The binder covers a largely helical patch of the host sigma70-binding protein, where aliphatic and aromatic side chains lie beside a few polar and acidic ones. The binder is a nanobody, numbered sequentially along its chain. All structures and changes in binding described here are predictions, and none has been measured.

Target sequence: MPYNETIKEIISIASVLIKFGCEDILNNQELFVSFLNELGLKSPSGEEFTRAGFRQMMKRLPADQREELVEMFNQGHRDINHQMVMYTNSN

Starting nanobody: QVQLVETGGGLVQTGGSLRLSCKASGRTDSIFAVGWFRQAPGKERDFVAKIILIVDSTTYADSVKGRFTISRDNASNMVYLLMNNLKPEDTAVYYCAAILKFVKTLSRPESYDYWGQGTQVTVSS

Predicted structure:
Amino acid sequence: MPYNETIKEIISIASVLIKFGCEDILNNQELFVSFLNELGLKSPSGEEFTRAGFRQMMKRLPADQREELVEMFNQGHRDINHQMVMYTNSN
Amino acid sequence: QVQLVETGGGLVQTGGSLRLSCKASGRTDSIFAVGWFRQAPGKERDFVAKIILIVDSTTYADSVKGRFTISRDNASNMVYLLMNNLKPEDTAVYYCAAILKFVKTLSRPESYDYWGQGTQVTVSS
Repeated sequence: MPYNETIKEIISIASVLIKFGCEDILNNQELFVSFLNELGLKSPSGEEFTRAGFRQMMKRLPADQREELVEMFNQGHRDINHQMVMYTNSN
Repeated sequence: QVQLVETGGGLVQTGGSLRLSCKASGRTDSIFAVGWFRQAPGKERDFVAKIILIVDSTTYADSVKGRFTISRDNASNMVYLLMNNLKPEDTAVYYCAAILKFVKTLSRPESYDYWGQGTQVTVSS
């Protein structure tokens, strides 16, 4: 799946987690990566997500594109946008 | 508290079909995922299939993919495992399991907090 389509899926999944009160998954990068793999979502390379690969994907996404995509799928939920930025800053 | 009861096991010939049912009761609105596991004599419990209820995401072990289908009915608090094209190696006690909160993996028995009593499936030659 292309990079942009993978990002859209991740945002859609994050939106569902917020909708159903499962923010604990979203707020923990390791847990969120594990959840993506449990759903069977594959990275753009066709492999399972790793923490490092996921962080690199988040770093590659320009801020304006991230904000536009979040607005499209989640009507501007600040929590998703903030969380995606935090993924780039974690060690 | 969640209680799970499996039904639908039995004896079936190779190539046959069975549908297992897992009835949940108690705090069923809190269930995050339901998994099916199986245990053959002398072996550990092996993952068969799971469903993550908030997204209706289903996953299958490679050995059953294309033959088994997990599904759910929210109105009745039922989760089903439809088993088609059964083989002798599918013979096992089948368990449904539930968890209320996501942990690192849903393919391991240790991740699940609530278990049914099991139902025997025997596939004859």

In the starting model, nanobody F32 in CDR1 rests against target C22, I25 and F35. In CDR2, I52, I54 and V55 meet target F35, F20 and V16, respectively. F102 in CDR3 lies among target I25, L31, S34, F35 and E38, while nanobody K50, T105 and L106 make polar contacts with E38. Each mutant changes the nanobody and is compared with the baseline, the best design so far.

## Mutant 1: F102→N

F102→N comes out far behind in the prediction. The phenylalanine spans the target surface from I25 and L31 to F35 and E38, and with asparagine the nanobody cannot be placed reliably. A small polar amide is probably a poor substitute for a broad ring on this mostly nonpolar surface. The baseline is unchanged.

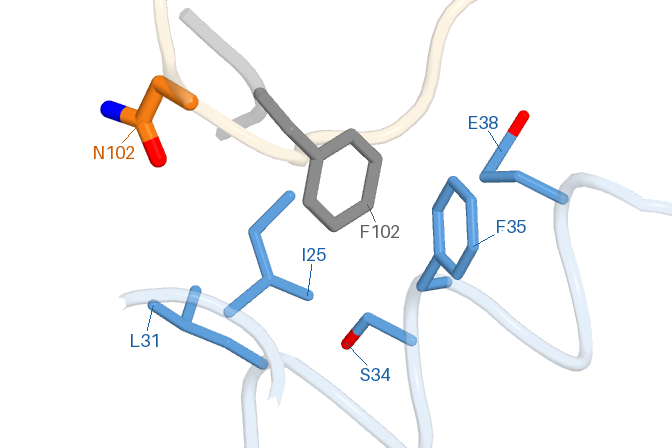
F102→N beside target I25, L31, S34, F35 and E38, with the old side chain gray, the new one orange and target residues blue. In every panel, a dashed line is a polar contact in that particular model; the discussion ignores those that don't recur across predictions.

## Mutant 2: V55→I and V103→T

V55→I with V103→T is predicted to be beneficial, and both are carried forward. Isoleucine keeps valine's contact with target V16 and also reaches L39, while CDR3 position 103 only grazes target L31 with either residue. Extra hydrophobic burial at 55 is a plausible explanation, though this mutant cannot separate the mutations.

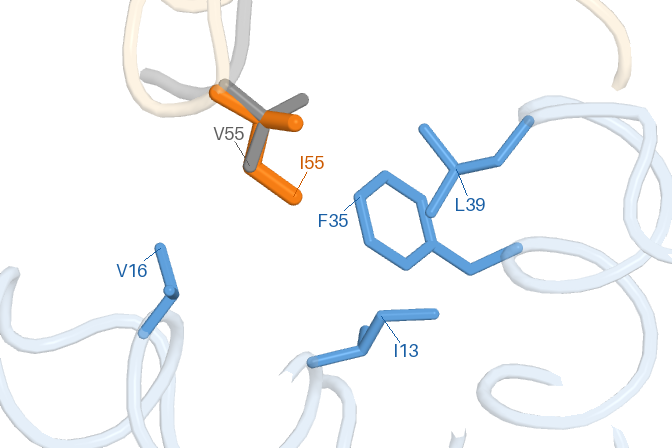
V55→I with target I13, V16, F35 and L39.

## Mutant 3: K101→G and F102→I

Together, K101→G and F102→I underperform badly in silico and are dropped. No dependable binding arrangement emerges. Glycine removes the CDR3 lysine that lay against target D24 and may loosen the loop, while isoleucine offers less surface than the ring. Either could be responsible.

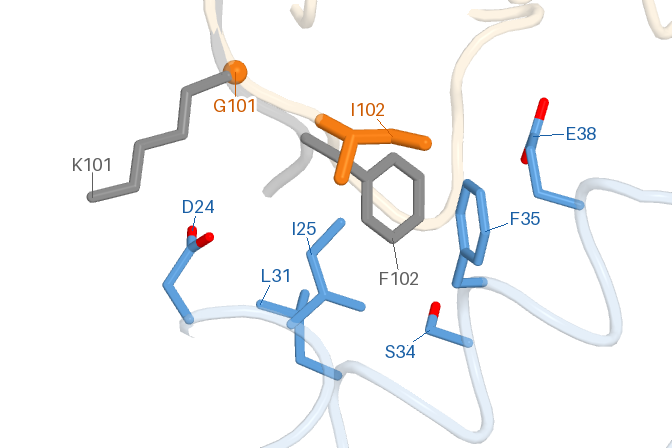
K101→G and F102→I, laid onto the earlier design's pose, with target D24, I25, L31, S34, F35 and E38.

## Mutant 4: T105→P

T105→P comes out ahead in the prediction and joins the baseline. Threonine hydrogen-bonds to target E38, whereas proline only brushes it, so the contacts do not explain the gain. Proline may stiffen CDR3 in a useful shape.

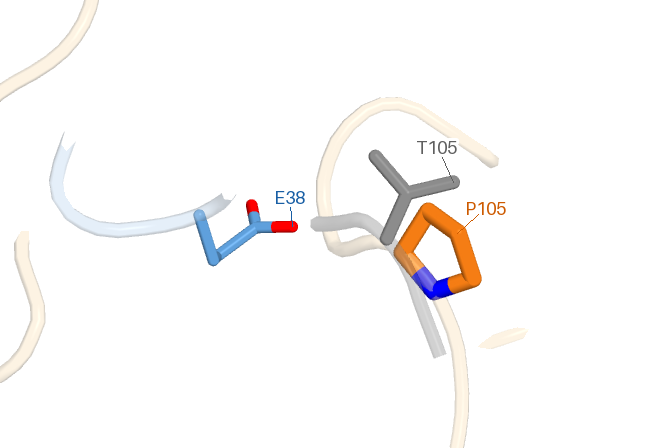
T105→P next to target E38.

## Mutant 5: F32→K and I52→V

The pair F32→K and I52→V is predicted to be strongly deleterious and is not kept. Both original residues touch target F35, with F32 also covering C22 and I25, and the mutant's placement is uncertain. Putting a charge on this hydrophobic surface is probably costly, and shortening the neighboring side chain may add to the loss.

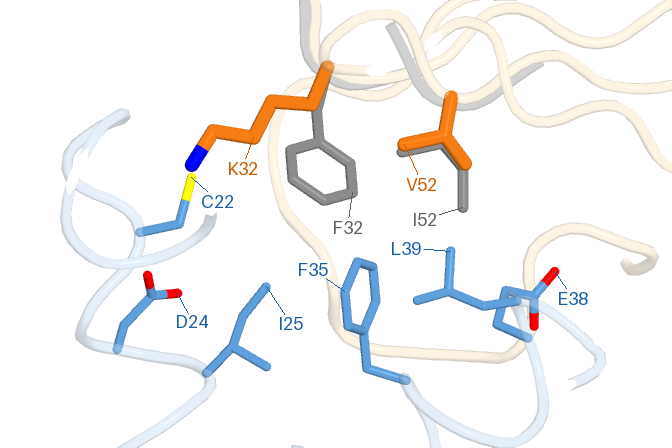
F32→K and I52→V, laid onto the earlier design's pose, with target C22, D24, I25, F35, E38 and L39.

## Mutant 6: F102→M and L106→P

With F102→M and L106→P, the design falls far behind in the prediction, so the baseline stands. Again the model settles on no trustworthy complex. Methionine is hydrophobic but lacks a flat, rigid face. L106 lies against target E38 and hydrogen-bonds to it through the backbone, a role in which proline, lacking an amide hydrogen, cannot act as donor. Their separate costs are unknown.

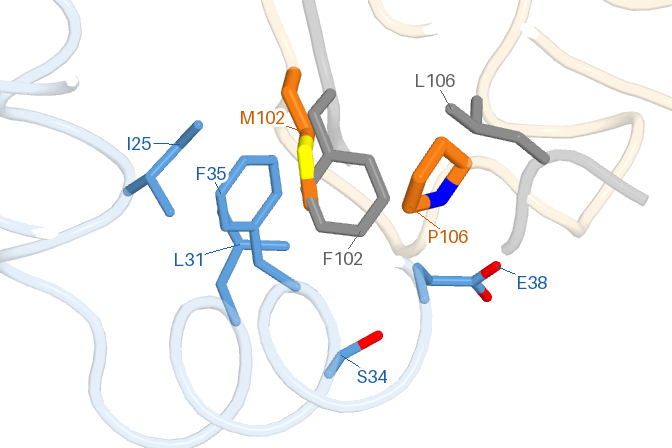
F102→M and L106→P with target I25, L31, S34, F35 and E38.

## Mutant 7: K50→R and F102→Y

K50→R with F102→Y outperforms the baseline in silico and replaces it. Arginine preserves lysine's salt bridge to target E38 and its hydrogen bond to that residue's backbone. Tyrosine retains the ring contacts and adds hydrogen bonds to the side chain and backbone of target S34. Both preserve the existing chemistry, and the gain cannot be assigned to either alone.

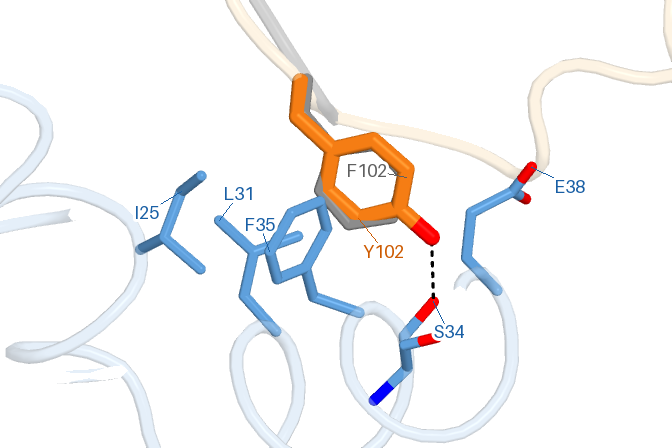
F102→Y among target I25, L31, S34, F35 and E38.

## Mutant 8: F32→A and I55→F

F32→A combined with I55→F is predicted to be highly deleterious, and the pair is discarded. Alanine loses all lasting contact with target C22, I25 and F35. Phenylalanine at 55, however, adds target I13, L17 and F35 to the existing V16 and L39. The contacts suggest that uncovering the surface beneath F32 costs more than the new ring can recover.

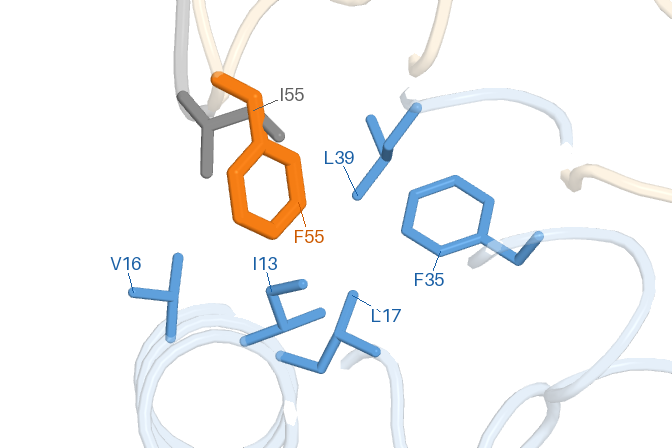
I55→F with target I13, V16, L17, F35 and L39.

## Mutant 9: I55→V

The reversion I55→V is predicted to be neutral, and isoleucine stays. Valine holds on to target V16 but no longer reaches L39. That contact appears to be worth little in this background, which weakens the burial explanation for mutant 2.

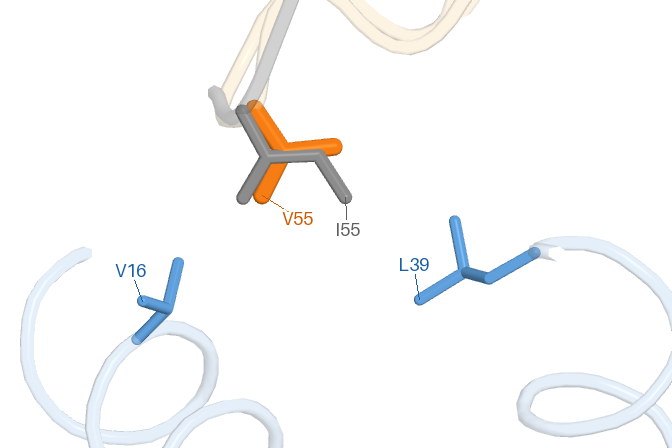
I55→V near target V16 and L39.

## Mutant 10: I54→K

I54→K comes out about level in the prediction and is not adopted. Isoleucine touches target V16 and F20 in the baseline, and lysine keeps only F20. Nanobody I55 meanwhile gains F20 and loses L39. Lysine's hydrocarbon stem may supply enough contact here while its charge stays in solvent.

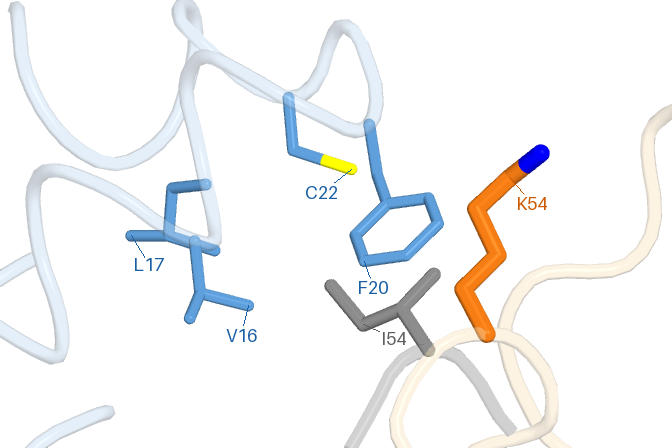
I54→K with target V16, L17, F20 and C22.

## Mutant 11: S57→G and Y102→N

S57→G with Y102→N underperforms by a wide margin in silico, leaving the baseline as it is. The mutant has no reliable docked position. S57 in CDR2 only skims target L39, whereas Y102 supplies both a ring and hydrogen bonds to S34. Asparagine at 102 was enough to cause a large predicted loss in mutant 1, making it the likelier cause.

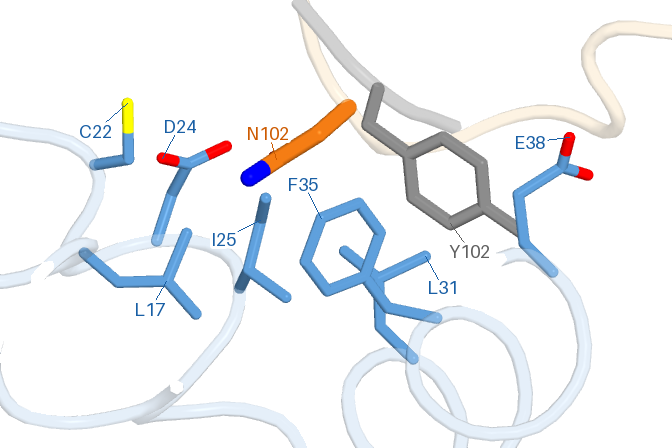
Y102→N, laid onto the earlier design's pose, with target L17, C22, D24, I25, L31, F35 and E38.

## Mutant 12: R50→K and P105→G

R50→K and P105→G together come out behind in the prediction and are set aside. Lysine keeps the salt bridge to target E38 but loses the hydrogen bond to its backbone. G105 and Y102 each gain a hydrogen bond to E38, while Y102 makes less contact with S34. The new bonds apparently do not offset a weaker fit at 50, a floppier CDR3, or both.

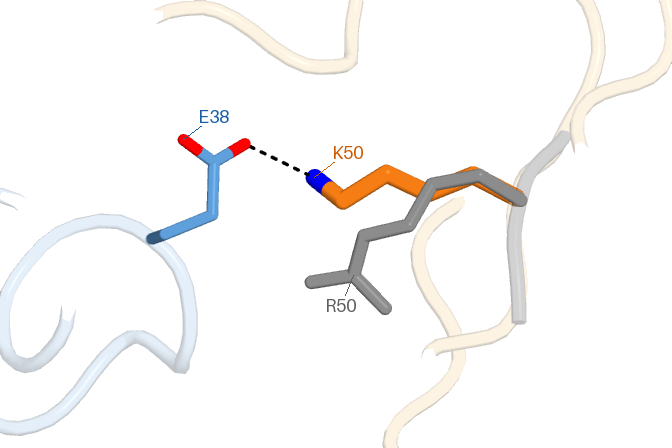
R50→K beside target E38.

## Mutant 13: I55→F and T59→R

I55→F with T59→R is predicted to be beneficial, and this becomes the baseline. Phenylalanine again extends beyond target V16 and L39 to I13, L17 and F35. At 59 in CDR2, threonine hardly reaches E38, but arginine lies against it and hydrogen-bonds to the backbone of target N37 and E38. Either may contribute. The result also supports F32→A as the main liability in mutant 8.

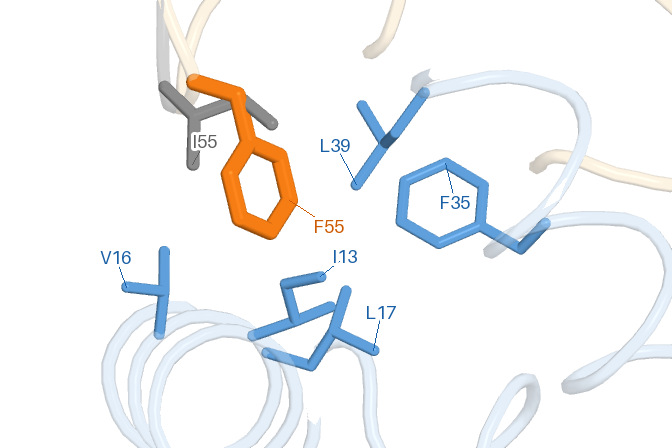
I55→F against target I13, V16, L17, F35 and L39.

## Mutant 14: R50→I and T103→K

In silico, R50→I with T103→K underperforms, and neither is retained. Isoleucine gives up the salt bridge and hydrogen bond to target E38, and K103 loses threonine's faint touch on L31. Nanobody R59 and Y102 form new polar contacts with E38 but lose their hydrogen bonds to the target backbone, and K104 pairs with target E30. Removing the charge at 50 probably unsettles this network, although the mutation is not tested alone.

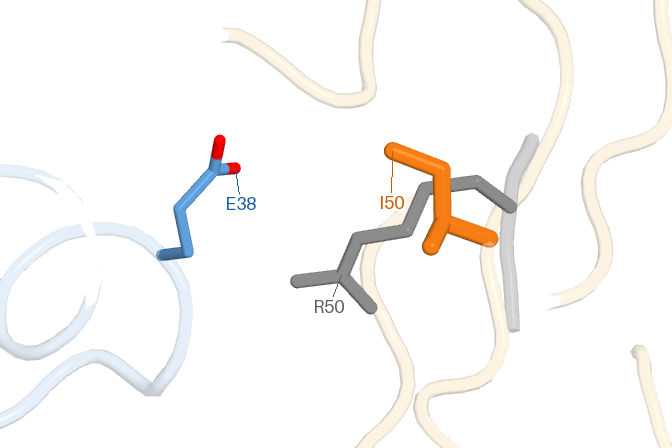
R50→I beside target E38.

## Mutant 15: R59→K and Y102→F

The prediction for R59→K with Y102→F is essentially neutral, so arginine and tyrosine remain. Lysine loses the hydrogen bonds to the backbone of target N37 and E38 and makes only glancing contact. Phenylalanine loses those to S34 but covers the same residues as tyrosine. These bonds therefore seem dispensable here, with the ring doing most of the work at 102.

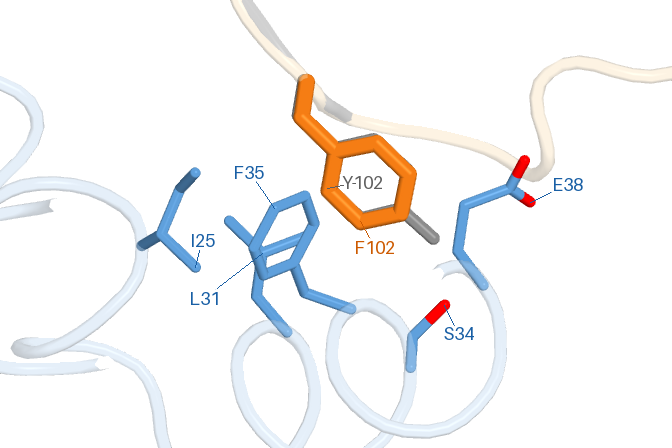
Y102→F among target I25, L31, S34, F35 and E38.

## Mutant 16: Y102→I and P105→G

Y102→I with P105→G comes out far behind in the prediction and is rejected. Isoleucine still touches target I25, L31 and F35 but no longer reaches S34 or E38. G105 drifts out of contact, and L106 loses its backbone hydrogen bond to E38, although R59 gains a salt bridge there. A smaller side chain and a looser loop may both weaken the hold of CDR3.

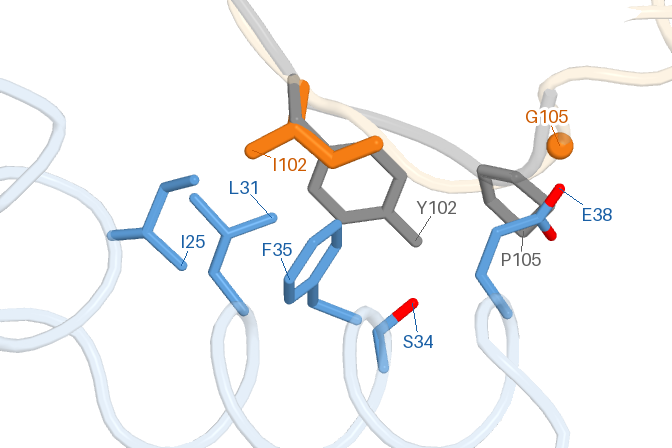
Y102→I and P105→G with target I25, L31, S34, F35 and E38.

## What the target wants

The best design is mutant 13, which carries K50→R, V55→F, T59→R, F102→Y, V103→T and T105→P relative to the start. It comes out far ahead of the starting nanobody in the prediction, with a confidently modelled interface.

Final nanobody: QVQLVETGGGLVQTGGSLRLSCKASGRTDSIFAVGWFRQAPGKERDFVARIILIFDSTRYADSVKGRFTISRDNASNMVYLLMNNLKPEDTAVYYCAAILKYTKPLSRPESYDYWGQGTQVTVSS

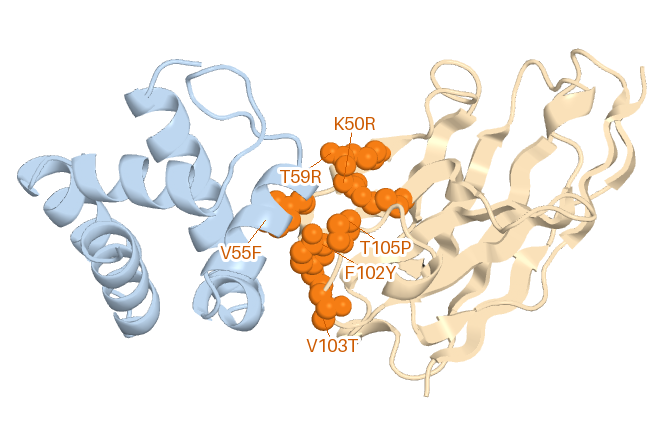
The final complex, with the target pale blue, the nanobody pale orange and side chains that differ from the start as orange spheres.

The predictions favor aromatic side chains around target F35. Nanobody position 102 suits tyrosine or phenylalanine, and every mutant with a nonaromatic residue there falls far behind. F32 is worth keeping over target C22 and I25, with I52 alongside, though F32 is only changed in pairs. Position 55 accepts hydrophobic residues, with phenylalanine covering the most surface, while 54 tolerates lysine.

Around target E38, the predictions favor a positive residue at nanobody position 50, preferably arginine, along with proline at 105 and an intact backbone hydrogen bond from L106. Arginine at 59 fits but appears replaceable. They argue against small or charged residues at 32, loss of the ring at 102, and glycine at 105, and they suggest that extra hydrogen bonds do not make up for lost aromatic contact.